The surface this nanobody covers on its target, a bacterial PglD N-terminal domain-containing protein, is made mostly of loops, with short stretches of helix and strand. It includes a hydrophobic patch, several charged side chains and backbone near both ends of the chain.

Target sequence: MNKINIVICGISDAAEIFYLATIESGLIVAGVVDDSMAGKKWLNFPVNEVASLKDNTKYDFIIIGDIDNCYELAKQLSDLSISDDMYQVCTGLTD

Starting nanobody: DVQLQASGGGSVQAGGSLRLSCVASQNISNMDMLGWYRQVPGSQRERVALILLSIIKYAGSVEGRFTISRDNAKNSIYLQMNNLKPEDSAVYYCRAGDEDSYWGQGTQVTVSS

Modelled complex:
Amino acid sequence: MNKINIVICGISDAAEIFYLATIESGLIVAGVVDDSMAGKKWLNFPVNEVASLKDNTKYDFIIIGDIDNCYELAKQLSDLSISDDMYQVCTGLTD
Amino acid sequence: DVQLQASGGGSVQAGGSLRLSCVASQNISNMDMLGWYRQVPGSQRERVALILLSIIKYAGSVEGRFTISRDNAKNSIYLQMNNLKPEDSAVYYCRAGDEDSYWGQGTQVTVSS
Repeated sequence: MNKINIVICGISDAAEIFYLATIESGLIVAGVVDDSMAGKKWLNFPVNEVASLKDNTKYDFIIIGDIDNCYELAKQLSDLSISDDMYQVCTGLTD
Repeated sequence: DVQLQASGGGSVQAGGSLRLSCVASQNISNMDMLGWYRQVPGSQRERVALILLSIIKYAGSVEGRFTISRDNAKNSIYLQMNNLKPEDSAVYYCRAGDEDSYWGQGTQVTVSS
């Protein structure tokens, strides 16, 4: 029995909406990554660098929370060799 | 705890089709994550299909050939596998959950060239 772990990649106003939708759906936010906020906290989560996802594979899906930069973030994830079925480009959890 | 029972595996020739079914012991309408995974001996289990809320994703090796679906009324998750290839041969496992997730026992798919 494993927890279903969601990571939010990229912090923006949209990221908070995705976080609330995630929690309302009963899913768990297991991490938050954003290079500009790395080392700080967001919604009481410690924020890590995006590259940390290469070393931590204990998540089931990545929500891109910065819609305005979603293609750049998707490129970053692809450059880390994260499979494209692990995230959704420019369409959030709430659709 | 939710019990998942996977079925529908078997042997087919390359180019053939199979439909896998996974029946849950409880209502799956509240389960936000549904998936199919596969594993060959000596390798790690890989995800081939996912429903996460309204998002549907496939591994690149099966995209366009496999379709995941759900039937909440029958507490069932399906994987329609078309144009099967020998490299699709594996034990297939269903997974379902919300906060916690559960696994089925697996069903063998064997594709002959």

Every structure and binding outcome here is a computed prediction, with no measurement behind it. Numbering is sequential along each chain and follows no antibody scheme.

At the start, the binder's CDR2 lays Leu50, Leu52, Leu53 and Ile55 over the patch formed by target Leu27, Phe61 and Leu93. CDR3 runs along the target's first four residues, and CDR1 touches target Ile4, Ser25 and Asp60. All mutations are in the binder. Each variant is made from the running best, initially the starting design, and compared with it.

Following a mutation that puts valine in place of Leu52, the binder is predicted to bind far more weakly. This CDR2 leucine touches target Leu27, Phe61 and Leu93 at once, whereas the variant has no reliable bound structure. Valine is also hydrophobic, but probably too short to span the patch.

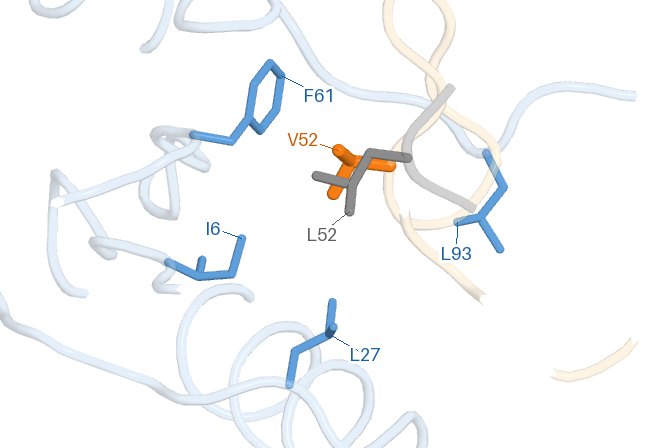
Valine (orange) in place of Leu52 (gray), with target Ile6, Leu27, Phe61 and Leu93 in blue. Only one of the repeated predictions is pictured each time, with dashes for its possible hydrogen bonds; the discussion ignores those that don't recur across predictions.

If the binder takes on isoleucine in place of Ser101, its engagement will likely be severely impaired. In CDR3, the serine pairs backbones with target Asn2, makes another hydrogen bond to that backbone and rests against target Ile4. The variant cannot be placed with confidence, perhaps because isoleucine adds bulk and lacks the hydroxyl.

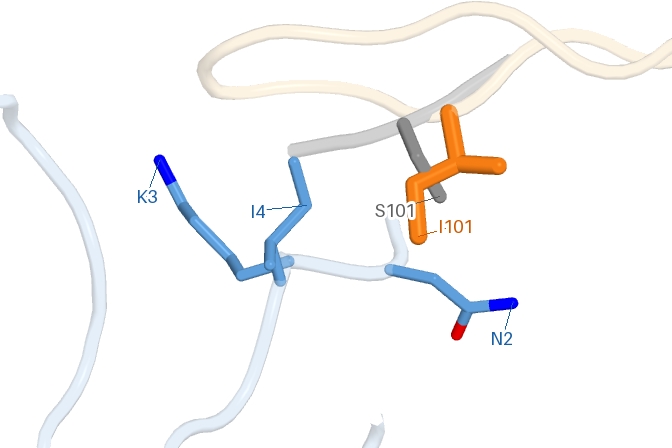
Isoleucine in place of Ser101, beside target Asn2, Lys3 and Ile4.

With serine in place of Met33 and alanine in place of Asp98, modelled binding appears greatly diminished. Met33 of CDR1 lies against target Ile4 and Asp60, while Asp98 of CDR3 only grazes the surface. Lost methionine packing is a plausible cause, but no dependable pose emerges and the two mutations are not separated.

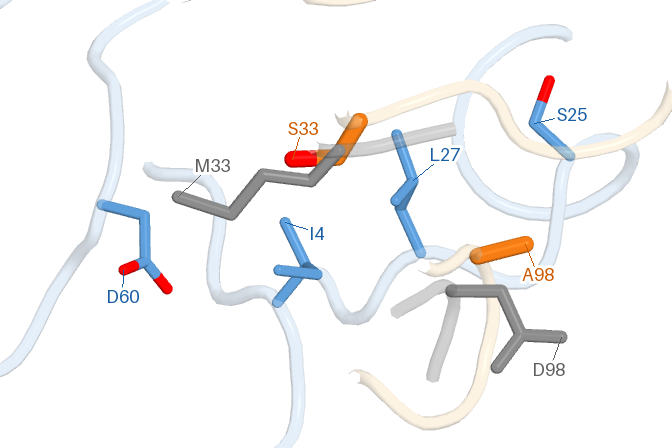
Serine in place of Met33 and alanine in place of Asp98, near target Ile4, Ser25, Leu27 and Asp60.

With lysine in place of Met33 and histidine in place of Ser54, binding is expected to be sharply reduced. Ser54 of CDR2 only brushes target Leu93 and Asp95. Lysine might pair with target Asp60, but would also bring a charge against hydrophobic target Ile4. The complex is too uncertain to assign blame.

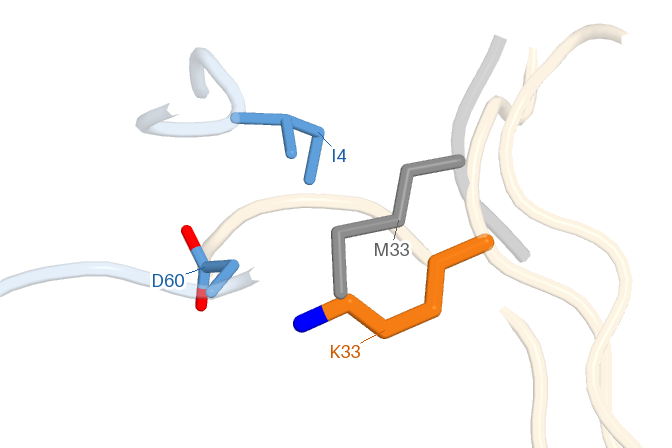
Lysine in place of Met33, beside target Ile4 and Asp60.

Following the introduction of histidine in place of Asp32 and valine in place of Ile55, the binder is predicted to bind more strongly. Position 32 in CDR1 still touches target Ser25, and position 55 still meets target Phe61 and Leu93. Nearby, binder Ser54 gains a backbone hydrogen bond with target Leu93. The smaller valine may let CDR2 settle closer, though neither mutation can be credited alone. Both enter the running best.

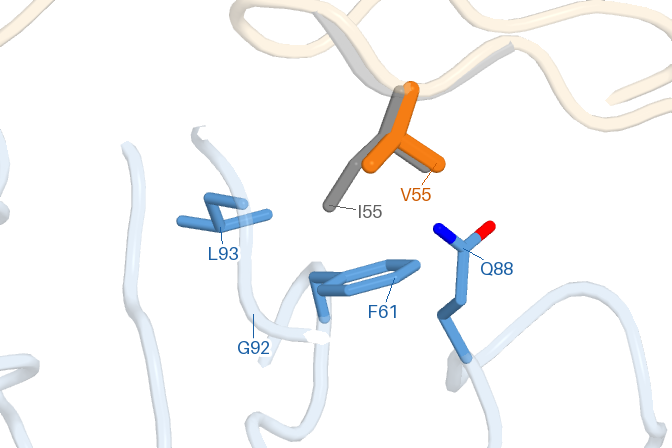
Valine in place of Ile55, among target Phe61, Gln88, Gly92 and Leu93.

If CDR3 takes on glutamine in place of Arg95 and glutamate in place of Asp100, engagement will likely be badly impaired. Arg95 forms a salt bridge with target Asp60 and bonds to the backbone of target Lys3, whose side chain pairs with binder Asp100. The variant finds no convincing pose. Glutamate keeps its position's charge, so losing arginine is the likelier cause.

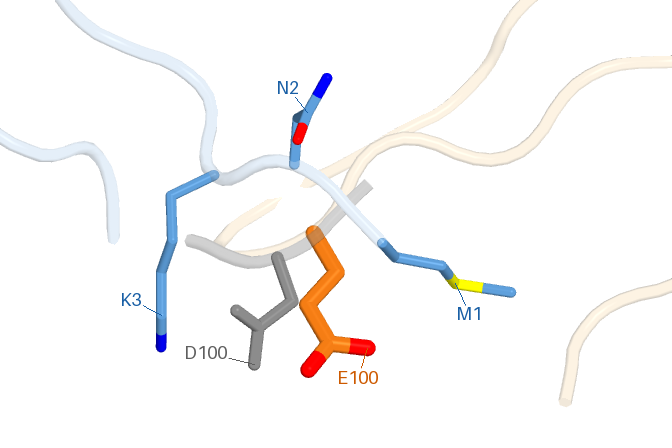
Glutamate in place of Asp100, near target Met1, Asn2 and Lys3.

In the presence of serine in place of Gly97, computed binding appears much diminished, and the binder's placement becomes uncertain. The glycine's faint contact with target Ile4 does not explain this. CDR3 may need the tight spacing or backbone angles that glycine allows.

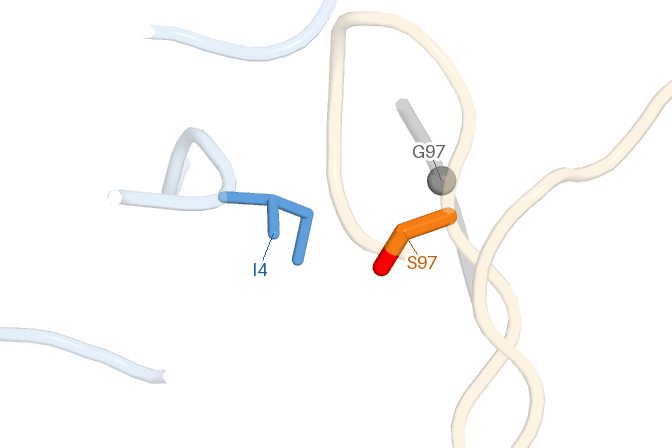
Serine in place of Gly97, beside target Ile4.

With asparagine in place of His32, binding is predicted to be enhanced. Histidine simply leans on target Ser25, whereas asparagine hydrogen-bonds to its backbone. A compact, neutral amide seems well suited to this polar spot beside the patch. Asn32 joins Val55 in the running best.

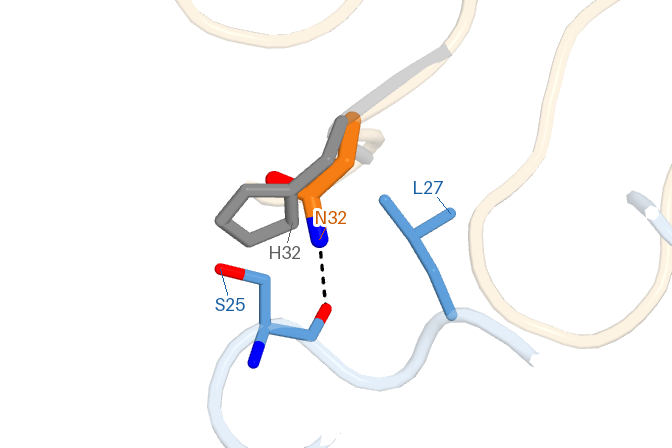
Asparagine in place of His32, near target Ser25 and Leu27.

Following mutations that put tyrosine in place of both Ser54 and Glu99, the modelled binder binds far more weakly. Tyr54 touches target Thr91 but gives up the hydrogen bonds to target Leu93, and binder Leu52 and Leu53 lose packing. Tyr99 forfeits a salt bridge with target Lys3, and its backbone bond shifts from target Ile4 to Gly26. Either loop's disturbance could account for the loss.

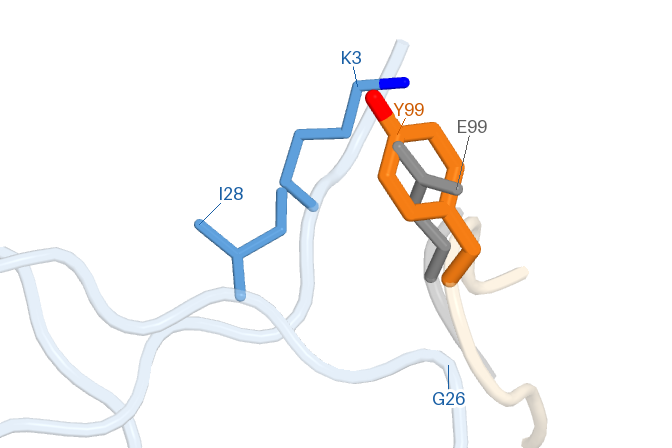
Tyrosine in place of Glu99, with target Lys3, Gly26 and Ile28.

If CDR2 takes on asparagine in place of Val55 and lysine in place of Tyr58, engagement will likely be greatly impaired. Val55 nestles against target Phe61, Gln88 and Leu93, while Tyr58 hardly reaches target Asp85. A polar amide on the hydrophobic patch is the natural suspect, although there is no trustworthy pose to inspect.

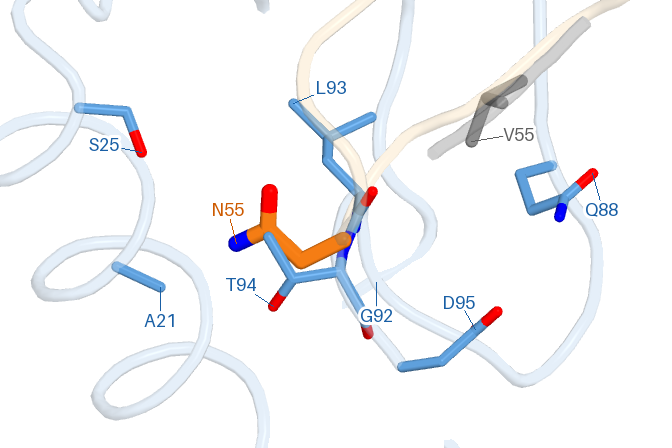
Asparagine in place of Val55, overlaid on the earlier pose near target Gln88, Gly92 and Leu93.

In the presence of alanine in place of Gly97, predicted binding appears sharply diminished. Alanine packs against target Ile4, but binder Arg95 loses its bond to target Lys3, and binder Glu99 loses both its salt bridge and its backbone bond. Together with the serine variant, this suggests that even a small side chain here displaces CDR3.

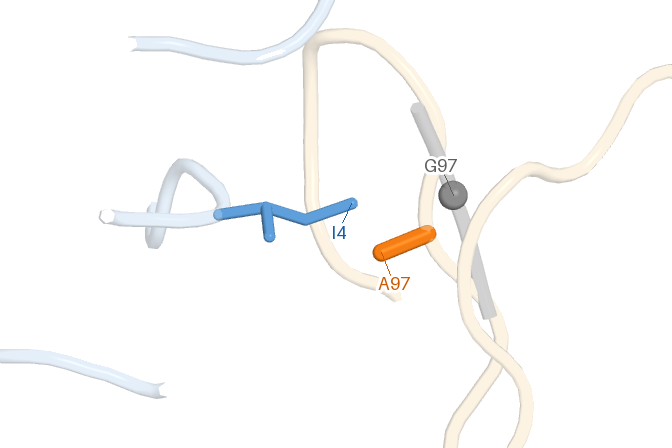
Alanine in place of Gly97, beside target Ile4.

With tyrosine in place of Ser54 as the only mutation, expected binding is heavily reduced. The hydrogen bonds to target Leu93 vanish, and the ring finds no steady partner. Binder Leu52 and Leu53 again leave target Leu93, and Leu53 also leaves target Ser25. This mutation is therefore damaging by itself, probably because its bulk pries the surfaces apart.

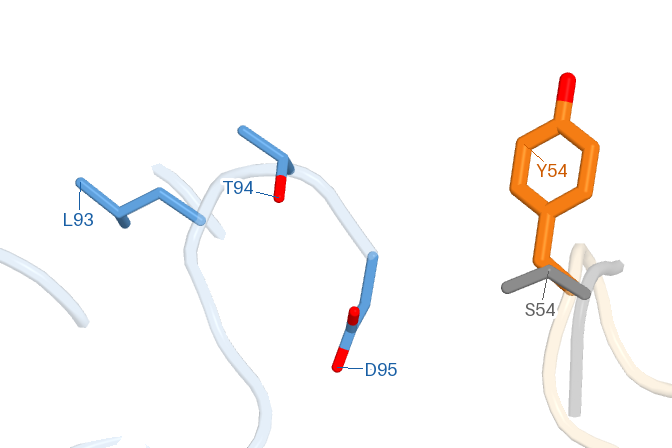
Tyrosine in place of Ser54, near target Leu93, Thr94 and Asp95.

Following the introduction of tyrosine in place of Asn32 and isoleucine in place of Arg95, the binder is computed to bind much more weakly, with no well-defined pose. The mutations remove the amide beside the backbone of target Ser25 and the charge paired with target Asp60. Either loss could matter.

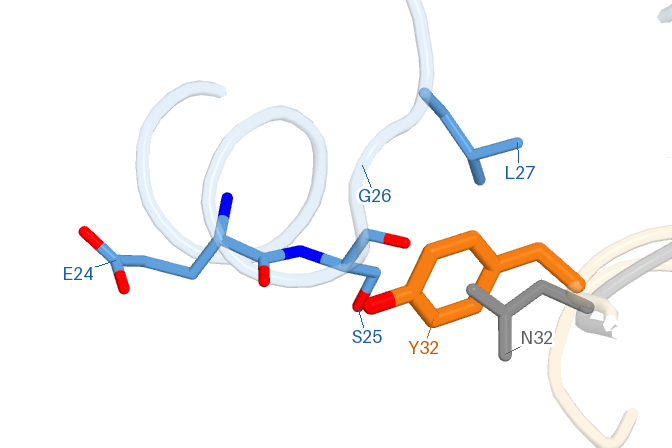
Tyrosine in place of Asn32, overlaid on the earlier pose beside target Glu24, Ser25, Gly26 and Leu27.

If the binder takes on asparagine in place of Asp100, engagement will likely stay about the same. The salt bridge with target Lys3 becomes a hydrogen bond, and binder Ser54 gains a bond to the backbone of target Asp95. A neutral polar partner seems sufficient here. The running best keeps Asp100.

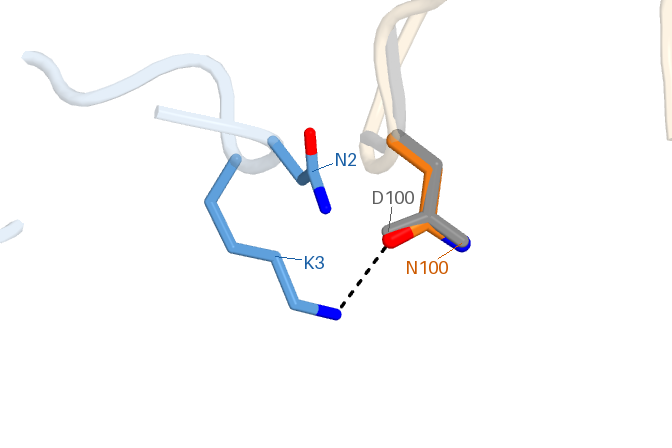
Asparagine in place of Asp100, beside target Asn2 and Lys3.

With leucine in place of Arg95 and lysine in place of Asp100, modelled binding appears severely diminished. Leucine cannot form the salt bridge with target Asp60, and lysine may repel target Lys3. No reliable complex results, and the two effects cannot be told apart.

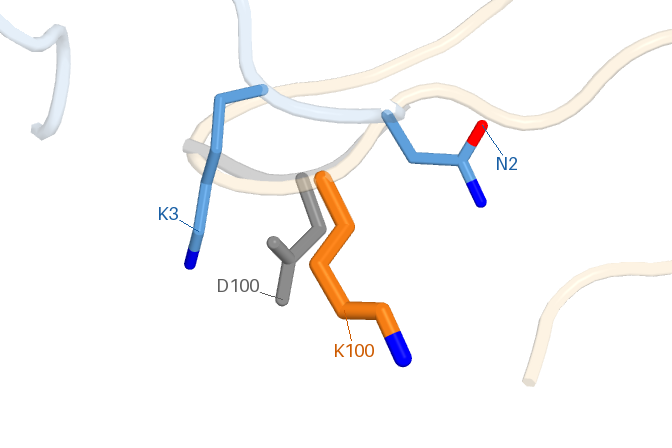
Lysine in place of Asp100, overlaid on the earlier pose near target Asn2 and Lys3.

With isoleucine in place of Tyr58 and aspartate in place of Ala59, binding is predicted to be greatly reduced, leaving the pose in doubt. Both original CDR2 residues only skim target Asp85, so lost contacts explain little. The new acid might repel that aspartate, or the tyrosine might support the binder's own fold.

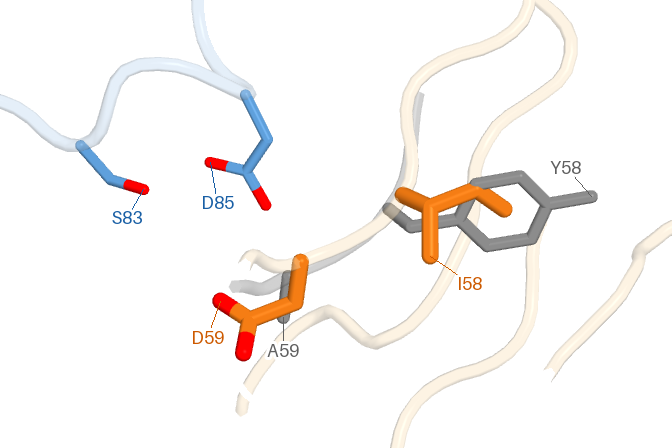
Isoleucine in place of Tyr58 and aspartate in place of Ala59, near target Ser83 and Asp85.

Following a mutation that puts serine in place of Asp98, the binder is expected to bind more strongly. Both residues make only glancing contact with target Ile4, Gly26 and Leu27, so the contacts do not explain the gain. Shedding an unpaired charge beside nonpolar groups may lower the cost of displacing water. Ser98 enters the running best.

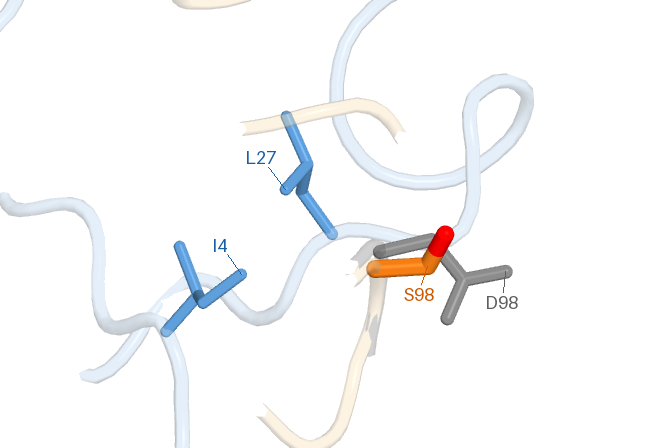
Serine in place of Asp98, near target Ile4 and Leu27.

If the binder takes on tryptophan in place of Ser101, engagement will likely be strongly impaired. Tryptophan keeps the backbone pairing with target Asn2 and presses against target Asn2, Ile4 and Asp60, but serine's second hydrogen bond is gone. Binder Asn32 and Leu53 also lose touch with target Leu27, and binder Ser54 loses its backbone pairing with target Leu93. The large ring seems to gain local packing by shifting the rest of the interface.

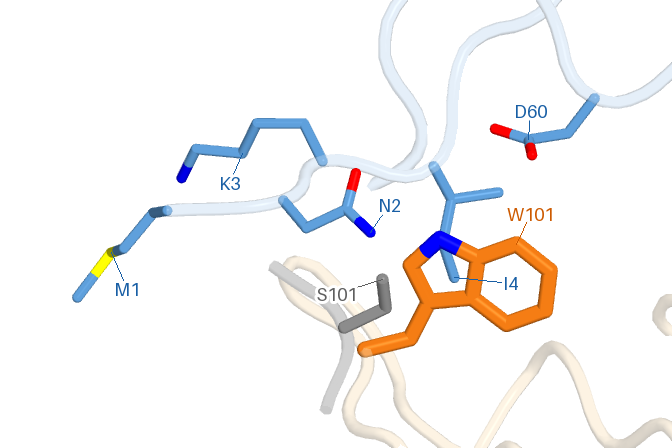
Tryptophan in place of Ser101, among target Met1, Asn2, Lys3, Ile4 and Asp60.

The best design overall carries asparagine in place of Asp32, valine in place of Ile55 and serine in place of Asp98. It has a confidently modelled interface and is predicted to bind far better than the starting nanobody.

Final sequence: DVQLQASGGGSVQAGGSLRLSCVASQNISNMNMLGWYRQVPGSQRERVALILLSVIKYAGSVEGRFTISRDNAKNSIYLQMNNLKPEDSAVYYCRAGSEDSYWGQGTQVTVSS

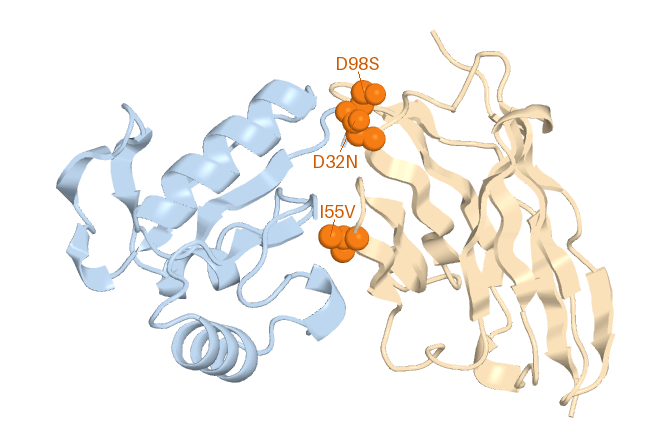
The final complex, with the target pale blue, the binder pale orange and the side chains that differ from the start as orange spheres.

On this target, the predictions favor aliphatic side chains over the patch of target Leu27, Phe61 and Leu93, supplied by binder Leu50, Leu52, Leu53 and Val55, with binder Met33 covering target Ile4. Around them, they favor compact polar residues that bond to target backbone: binder Asn32 to Ser25, binder Ser54 to Leu93 and binder Ser101 to Asn2. Binder Arg47 and Lys57 add hydrogen bonds but remain untested.

The favored design also pairs binder Arg95 with target Asp60 and binder Glu99 with target Lys3, though neither is ever mutated alone. Position 100 accepts aspartate or asparagine, while position 98 does better with serine than aspartate. The predictions argue against shortening Leu52, adding a side chain at Gly97 or putting bulk at positions 54 and 101, and, less directly, against removing the charge at 95 or making 55 polar.